# Edits to an antibody Fv against an SseB N-terminal domain-containing protein

The target was an SseB protein N-terminal domain-containing protein from Pseudomonadota.

Target sequence: MDEDQAKIIHALFSQPENIYSLLWWGDPEDNKINARSFIINGHDSIPIFAHESEAKSQIAGSGFEKDLVSVKPALLAAILQGMDYAILNPGGSRPIQFKTCAVAQYAENN

Starting Fv, numbered sequentially along each chain: VH: QVQLVQSGAEVKKPGASVKVSCKASGYSFLEHDIHWVRQAPGQGLEWMGWIFILFGMTNFAQIFQGRVTLTRDTSISTAYMDLNRLKSDDTAVYYCARLGGSKSSSSSGGMDVWGAGTTVTVSS VL: DIQMTQSPSSLSASVGDRVTITCQASQDIDKDLNWYQQQPGKAPKLLIYDATSLHTGVPSRFSGSGSGTDFTFTISSLQPEDIGTYYCQQMETPPTFGGGTKLEIK

Computed backbone of the complex, before any changes:
């Protein structure tokens, strides 16, 4: 895990009361969280948004508006363990795609 | 059934700009990359950049940075490639291609659907 | 950027021949390599992805092998419709193509 990814992972998970937005799928009555992912530049990636307003802006008119969900870092970390990649703030000025294995490595070291 | 339909041939003078369109049908347009690849006469394939449609997220080959812009209009399922400050060596066939892949596999996939190409001729 | 060195640049073979084309990557790309066919006057067509996986609808006479830096594409029994130029392509960031192999039928 490179130094920039480590700083990003730390920023995502160091504040347990932060709220992140992502897209989900499946039956709303299902107890499982099923994050939507997309193949972006060849990698199946979960989009994560630091701010709900930016998420809404990015998905406006797409049909995904109803799939938006808010999660705290602990639940986000659990969701990411099932996937290979995540991308922070897609469509923003500085989107960051990273391997989800870095999240597990962060948890081991902290 | 899955297809990409590109706009027609263009003839341009040096210094001009060109906009090539790529209309998608038969698949979930929002959920795929569109790649742009060009081929100069008698030459090989040259990758230019990609756009992930849902988020408008882009990446470009270094030699095209600052000259190429990739956009889309999701209401009409169309991707666009703009190339400005055209030079004679920009004469080529320009292709759009969808990046395939399966969420049930770890494979990145390949460019599995291609447009027929748009010939751009840059001459004085 | 990862450079792809493809050989040979051209070859001529008879119907029924076994044809082999190679690609070398300038660094380890695991299996993230695709093969395309471009017939004269047409757009490229995906044949093989992930080094060894045959794309849907592609005849079984086409195959790919290799991992890391050395990759091979094979046509087990050349057919008249296999004329064209073949390209390898790596899918690391940024994607790059090999220089192509022009295949002519005698």
């Amino acid at each position: 895990m490179d130094e920039d990814q480590a700083k990003i992972i730390h920023a995502l998970f160091s504040q347990p009361e932060n709220i992140y937005s992502l897209l989900w799928w499946g039956d709303p009555e299902d107890n499982k969280i099923n994050a939507r992912s997309f193949i972006i530049n060849g990698h199946d990636s979960i989009p994560i948004f630091a701010h709900e307003s930016e998420a809404k802006s990015q998905i406006a008119g797409s049909g995904f508006e109803k799939d938006l969900v808010s999660v705290k870092p602990a639940l986000l970390a659990a969701i990411l363990q099932g996937m290979d990649y995540a991308i922070l703030n897609p469509g923003g000025s500085r989107p960051i795609q990273f391997k989800t294995c870095a999240v597990a490595q962060y948890a081991e070291n902290n | 059934q899955v297809q990409l339909v590109q706009s027609g041939a263009e003839v341009k003078k040096p210094g001009a700009s060109v906009k090539v369109s790529c209309k998608a049908s038969g698949y979930s347009f929002l959920e795929h990359d569109i790649h742009w690849v060009r081929q100069a006469p008698g030459q090989g394939l040259e990758w230019m950049g990609w756009i992930f449609i849902l988020f408008g997220m882009t990446n470009f080959a270094q030699i095209f940075q600052g000259r190429v812009t990739l956009t889309r209009d999701t209401s009409i399922s169309t991707a666009y490639m703009d190339l400005n400050r055209l030079k004679s060596d920009d004469t080529a066939v320009y292709y759009c291609a969808r990046l395939g892949g399966s969420k049930s596999s770890s494979s990145s996939g390949g460019m599995d659907v291609w447009g027929a190409g748009t010939t751009v001729t840059v001459s004085s | 950027d990862i450079q792809m060195t493809q050989s040979p640049s051209s070859l001529s073979a008879s119907v029924g021949d076994r044809v082999t084309i190679t690609c070398q990557a300038s660094q380890d790309i695991d299996k993230d390599l695709n093969w395309y066919q471009q017939q004269p006057g047409k757009a490229p067509k995906l044949l093989i992805y992930d080094a060894t996986s045959l794309h849907t609808g592609v005849p079984s006479r086409f195959s790919g092998s290799g991992s890391g830096t050395d990759f091979t594409f094979t046509i087990s029994s050349l057919q008249p419709e296999d004329i064209g130029t073949y390209y390898c392509q790596q899918m690391e960031t940024p994607p790059t193509f090999g220089g192509g192999t022009k295949l002519e039928i005698k």

All structures and binding effects described here were predicted by computation, not measured experimentally.

## Trial 1: VH L54H/G100L

VH L54H/G100L was predicted to diminish binding sharply relative to the starting design, which remained the reference. VH L54, in CDR-H2, had rested against target F38 and F64, while VH G100, in CDR-H3, had grazed target I39. The variant could not be placed reliably, so either added polarity beside the phenylalanines or added bulk in CDR-H3 may have been responsible.

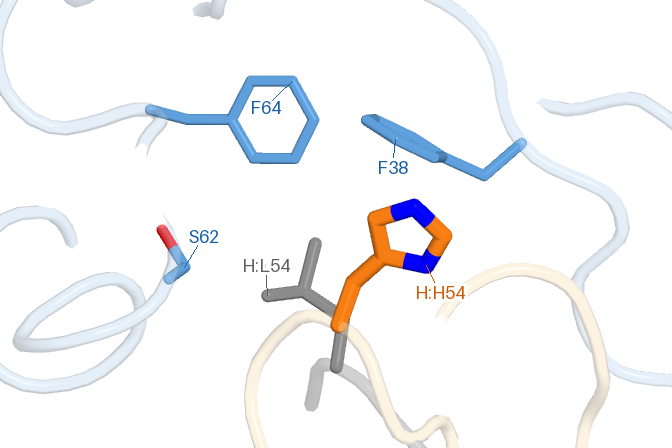
VH L54H near target F38, S62 and F64, with the old side chain gray, the new one orange and target residues blue. Here and below, any dashes link polar atoms that lie close in one sampled model; only those that persist from model to model count as bonds in the text.

## Trial 2: VL P94S

With VL P94S, predicted affinity increased greatly, and the variant became the reference. The CDR-L3 proline had made no lasting contact, and serine only brushed target N41. Elsewhere, VL M91 gained contact with target N41 and a backbone hydrogen bond to H43. VH K103 exchanged its hydrogen bond to the target S37 backbone for a salt bridge with D44, while VH W50 and VL T93 lost their hydrogen bonds to target N41. Removing the rigid proline may have let the surrounding loops settle more favorably.

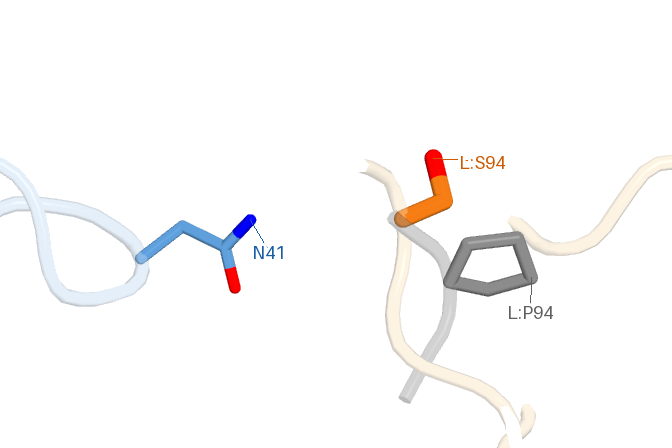
VL P94S beside target N41.

## Trial 3: VH D33E and VL M91F

Combining VH D33E with VL M91F was expected to help, and both edits entered the reference. In CDR-H1, glutamate kept the hydrogen bond to the target N41 backbone but gave up contact with I40. VL F91 only skimmed target G42, losing methionine's interactions with N41 and H43. VH F55 and M57 gained contact with target I40, whereas VH L99 and K103 lost contacts, including the salt bridge. Better nonpolar coverage of target I40 may have outweighed the losses, though neither edit was isolated.

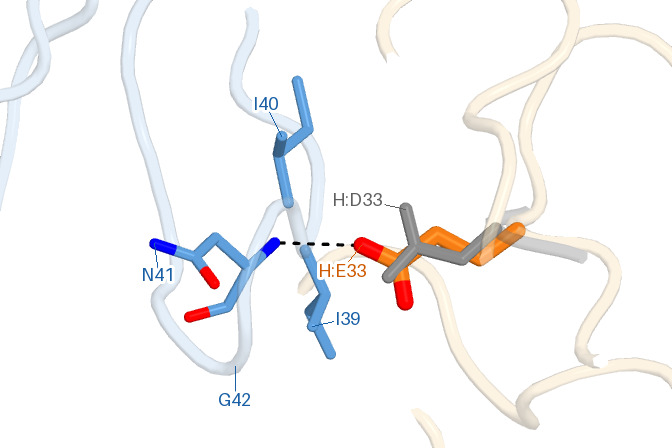
VH D33E with target I39, I40, N41 and G42.

## Trial 4: VH E33P/K103S

By the model, VH E33P/K103S was far less likely to bind than the reference. Proline lost the hydrogen bond to target N41 and only grazed I39, while serine, like the lysine before it, stayed peripheral near target S37. VH F55 and M57 parted from target I40, and new contacts with target W25, I39 and G42 apparently could not compensate.

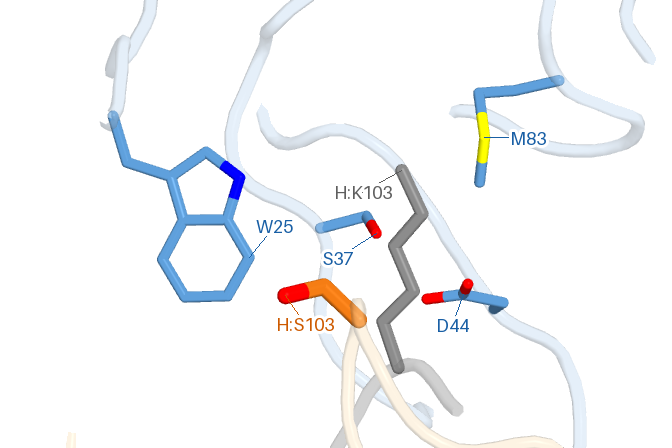
VH K103S with target W25, S37, D44 and M83.

## Trial 5: VH L54D

Predicted affinity decreased steeply with VH L54D. Aspartate made only glancing contact with target F38 and F64, where leucine had nestled. The binder shifted, making some contacts elsewhere but pulling VH L30 off target S62 and VH E31 off both phenylalanines. A short, charged side chain probably suited this aromatic patch poorly.

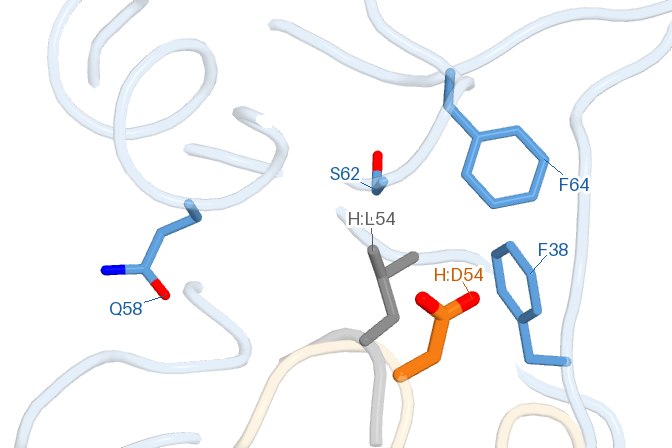
VH L54D with target F38, Q58, S62 and F64.

## Trial 6: VH M57Y

VH M57Y was expected to hurt binding and was not kept. In CDR-H2, tyrosine retained methionine's contacts with target I40, I87 and P95 and added P90, so the contacts did not explain the decline. Flexible methionine may have fitted this nonpolar surface better than a rigid ring.

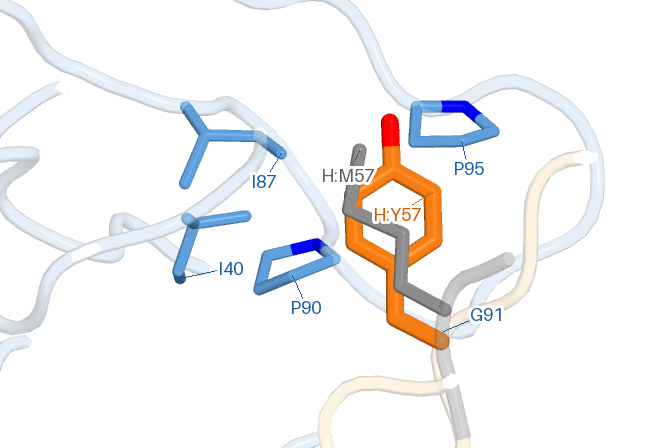
VH M57Y among target I40, I87, P90 and P95.

## Trial 7: VH F52K

VH F52K made the Fv much less likely to bind, by the model. The CDR-H2 phenylalanine had lain against target F38 and I40, and with lysine no dependable arrangement emerged. Burying a charge against this hydrophobic strand, without the ring's broad surface, was probably costly.

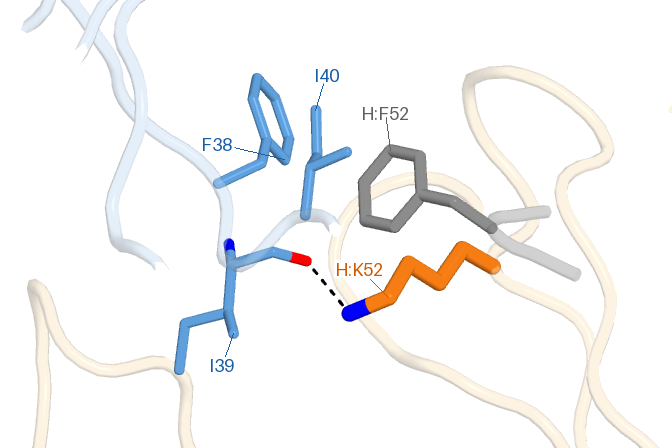
VH F52K beside target F38, I39 and I40.

## Trial 8: VH E31K/K103Y/G109N

Together, VH E31K/K103Y/G109N were predicted to diminish binding. VH K31 still met target F38 and F64 but brought a positive charge close to target R36. In CDR-H3, VH Y103 gained contact with target F38, and VH N109 came just within reach of target I39 and G42. Charge repulsion was a plausible cause, although the edits were not separated.

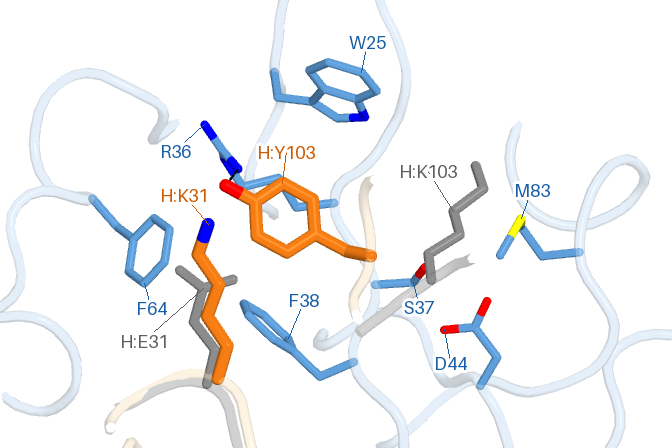
VH E31K/K103Y with target residues including R36, F38, D44 and F64.

## Trial 9: VH E33K/F52L/G109A

VH E33K/F52L/G109A brought a large decrease in predicted affinity. In the reference, VH E33 hydrogen-bonded to the target N41 backbone, VH F52 covered target F38 and I40, and VH G109 had no stable partner. The variant's placement was uncertain, leaving charge reversal and loss of the ring as possible explanations.

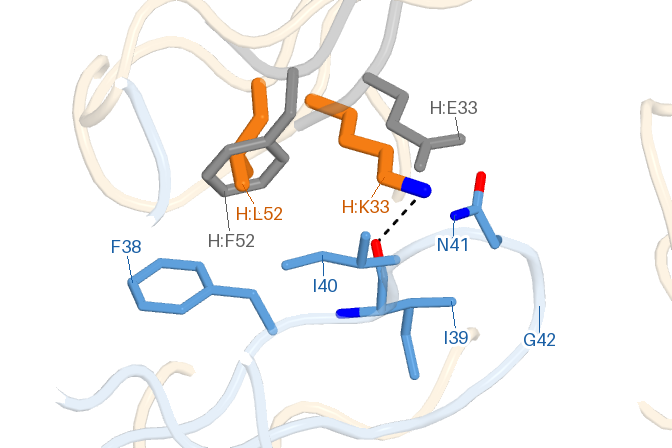
VH E33K/F52L along target F38 through G42.

## Trial 10: VH F52H/F55H

The paired edits VH F52H/F55H were expected to hurt severely. Both phenylalanines had contacted target F38 and I40, with VH F55 also reaching target P47, F49 and P90. No reliable complex was obtained. Histidine, though aromatic, is smaller and more polar, and probably matched this hydrophobic surface poorly.

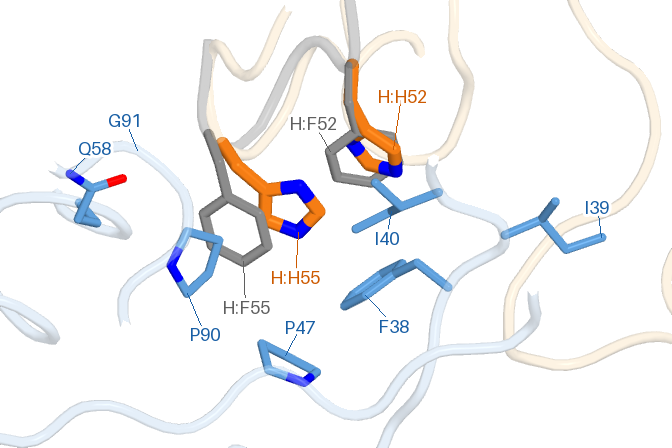
VH F52H/F55H, overlaid on the earlier design's pose, with target F38, I40, P47 and P90.

## Trial 11: VH L54W/S108Y

The model rated VH L54W/S108Y far less likely to bind. Tryptophan kept leucine's contacts with target F38 and F64, added L23, I59 and S62, and hydrogen-bonded to the Q58 backbone. In CDR-H3, VH Y108 leaned on target I39, which serine had only brushed. These gains did not account for the outcome, though the larger side chains may have introduced strain.

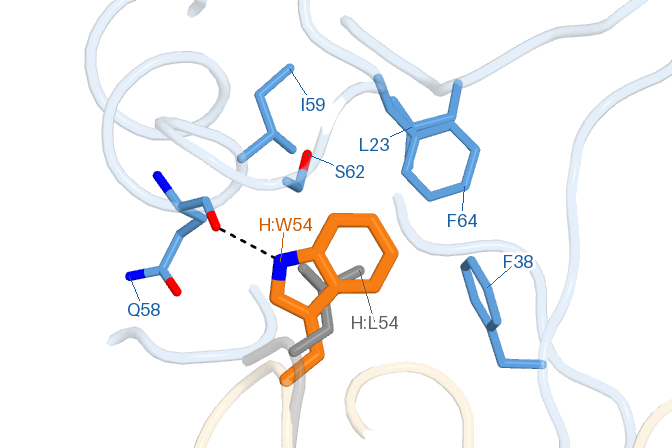
VH L54W among target L23, F38, Q58, I59, S62 and F64.

## Trial 12: VH F55W/K103N

Predicted affinity was essentially unchanged by VH F55W/K103N, and the reference was retained. Tryptophan preserved phenylalanine's contacts and added target G91 and Q58, including a hydrogen bond to the Q58 backbone. VH N103 remained peripheral, near target R36. The site around VH 55 thus appeared to accept a larger hydrophobic ring.

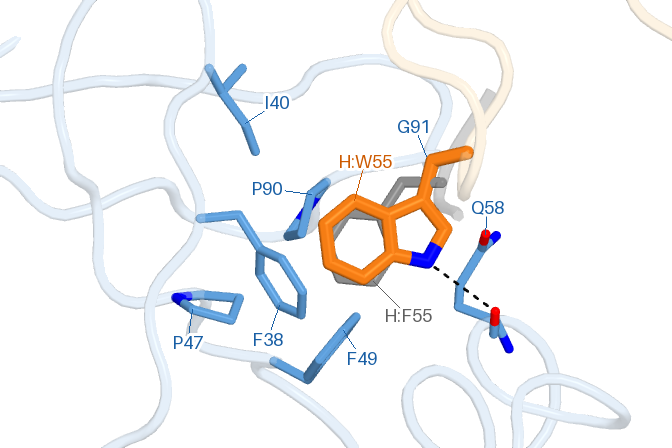
VH F55W with target F38, I40, P47, F49, Q58 and P90.

## Trial 13: VH E33A/M57L/G101A

VH E33A/M57L/G101A was predicted to diminish binding. VH A33 lost the hydrogen bond to target N41, and VH L57 reached target P95 but no longer I40 or I87. VH A101, like glycine, merely grazed target I39. Either loss could have contributed, despite a new contact between VH L99 and target I39.

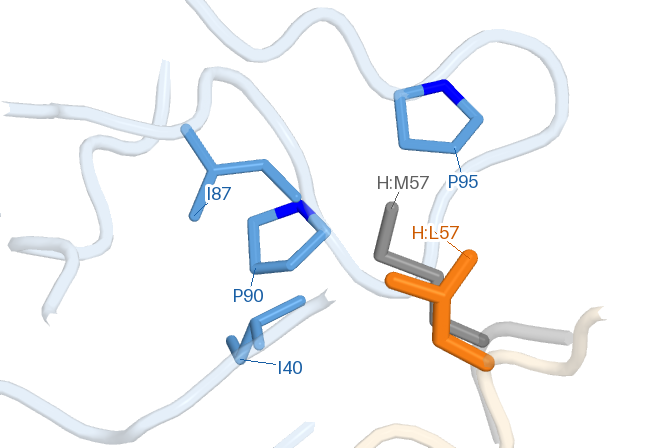
VH M57L with target I40, I87, P90 and P95.

## Trial 14: VH L54I

With VH L54I, predicted affinity decreased sharply. Isoleucine kept contact with target F64 and gained S62 but lost F38. Because these isomers differ in branching rather than size, the position seemed to need leucine's shape as well as its hydrophobicity, consistent with the histidine, aspartate and tryptophan variants.

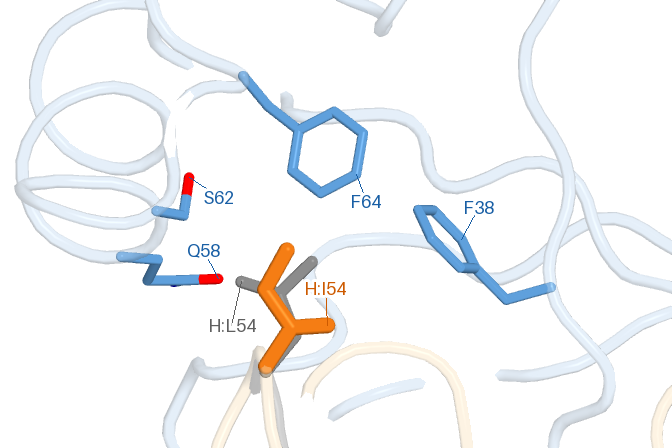
VH L54I near target F38, Q58, S62 and F64.

## Trial 15: VH G110A

VH G110A was expected to have little effect and was not carried forward. Neither glycine nor alanine at this CDR-H3 position engaged the target consistently.

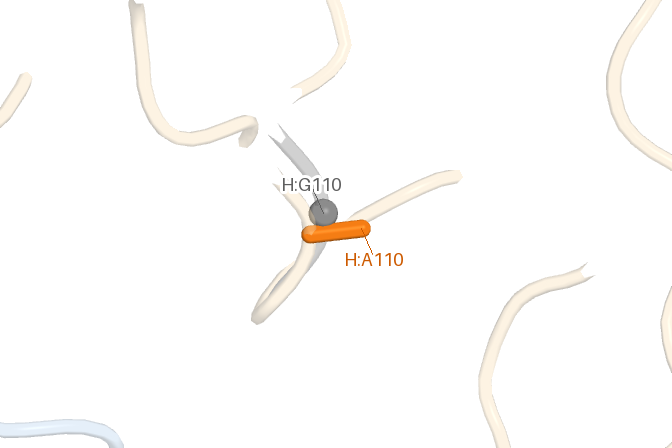
VH G110A, with no target residue close enough to draw.

## Trial 16: VH L30I/G56K/K103T

VH L30I/G56K/K103T was predicted to boost binding and became the reference. In CDR-H1, isoleucine kept leucine's contact with target S62 and added F64. VH K56, like glycine, made no persistent contact, and VH T103 brushed target S37 but no longer D44. The added hydrophobic contact may have helped, but no single edit could be credited.

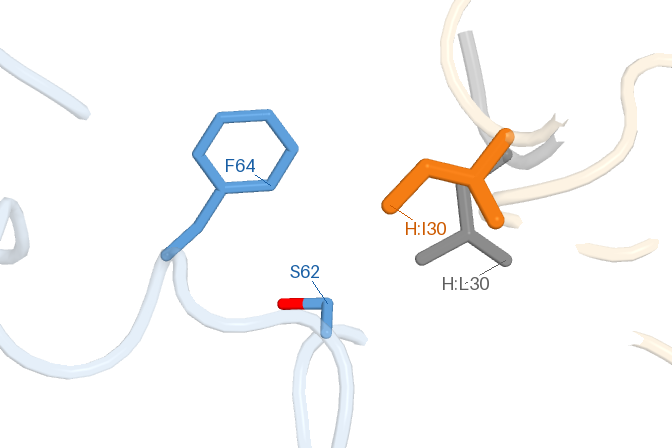
VH L30I beside target S62 and F64.

## Trial 17: VL T93S

VL T93S left predicted affinity about level, so the reference stood. This CDR-L3 position had lost its hydrogen bond to target N41 in trial 2, and neither side chain now held a lasting contact.

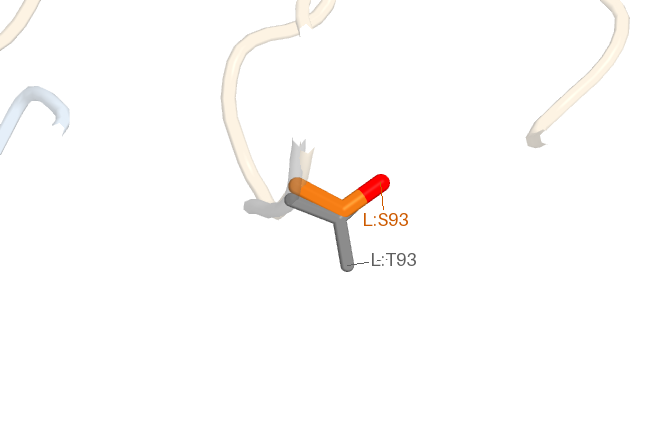
VL T93S, with no target residue near enough to show.

## Final design: VH L30I/D33E/G56K/K103T and VL M91F/P94S

The best design came from trial 16 and also carried the edits of trials 2 and 3. By the model, it was far more likely to bind than the starting Fv, and its interface was confidently predicted.

Final sequences: VH: QVQLVQSGAEVKKPGASVKVSCKASGYSFIEHEIHWVRQAPGQGLEWMGWIFILFKMTNFAQIFQGRVTLTRDTSISTAYMDLNRLKSDDTAVYYCARLGGSTSSSSSGGMDVWGAGTTVTVSS VL: DIQMTQSPSSLSASVGDRVTITCQASQDIDKDLNWYQQQPGKAPKLLIYDATSLHTGVPSRFSGSGSGTDFTFTISSLQPEDIGTYYCQQFETSPTFGGGTKLEIK

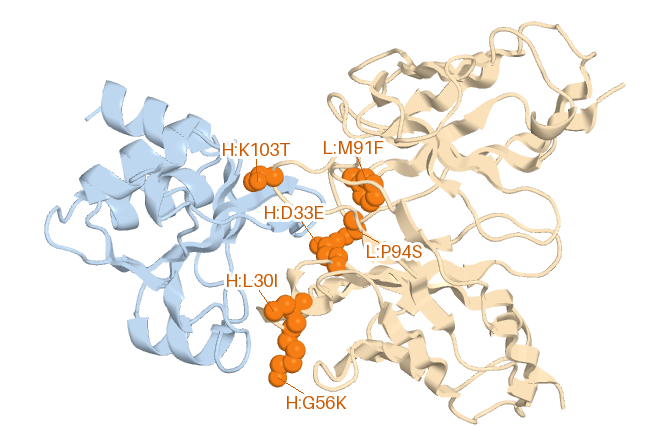
The final complex, with the target pale blue, the binder pale orange and side chains that differ from the start as orange spheres.

The predictions favored a hydrophobic CDR-H2 centered on target F38 and I40. This meant phenylalanine at VH 52, leucine at VH 54 against target F38 and F64, and phenylalanine or perhaps tryptophan at VH 55, extending to target P47, F49 and P90. Flexible methionine was preferred at VH 57, spanning target I40, I87, P90 and P95.

Around this core, the favored design placed VH I30 against target S62 and F64, VH E31 against target F38 and F64, VH W50 against target N41, and VH L99 against target I39. An acidic side chain at VH 33 supplied the hydrogen bond to the target N41 backbone. Serine was strongly preferred to proline at VL 94, probably indirectly.

The predictions argued against charged or polar replacements in the hydrophobic core, changes of shape at VH 54 and, less certainly, a positive charge near target R36 or loss of the acid at VH 33. Bulkier rings added contacts without improving predicted binding, suggesting that close fit mattered more than size.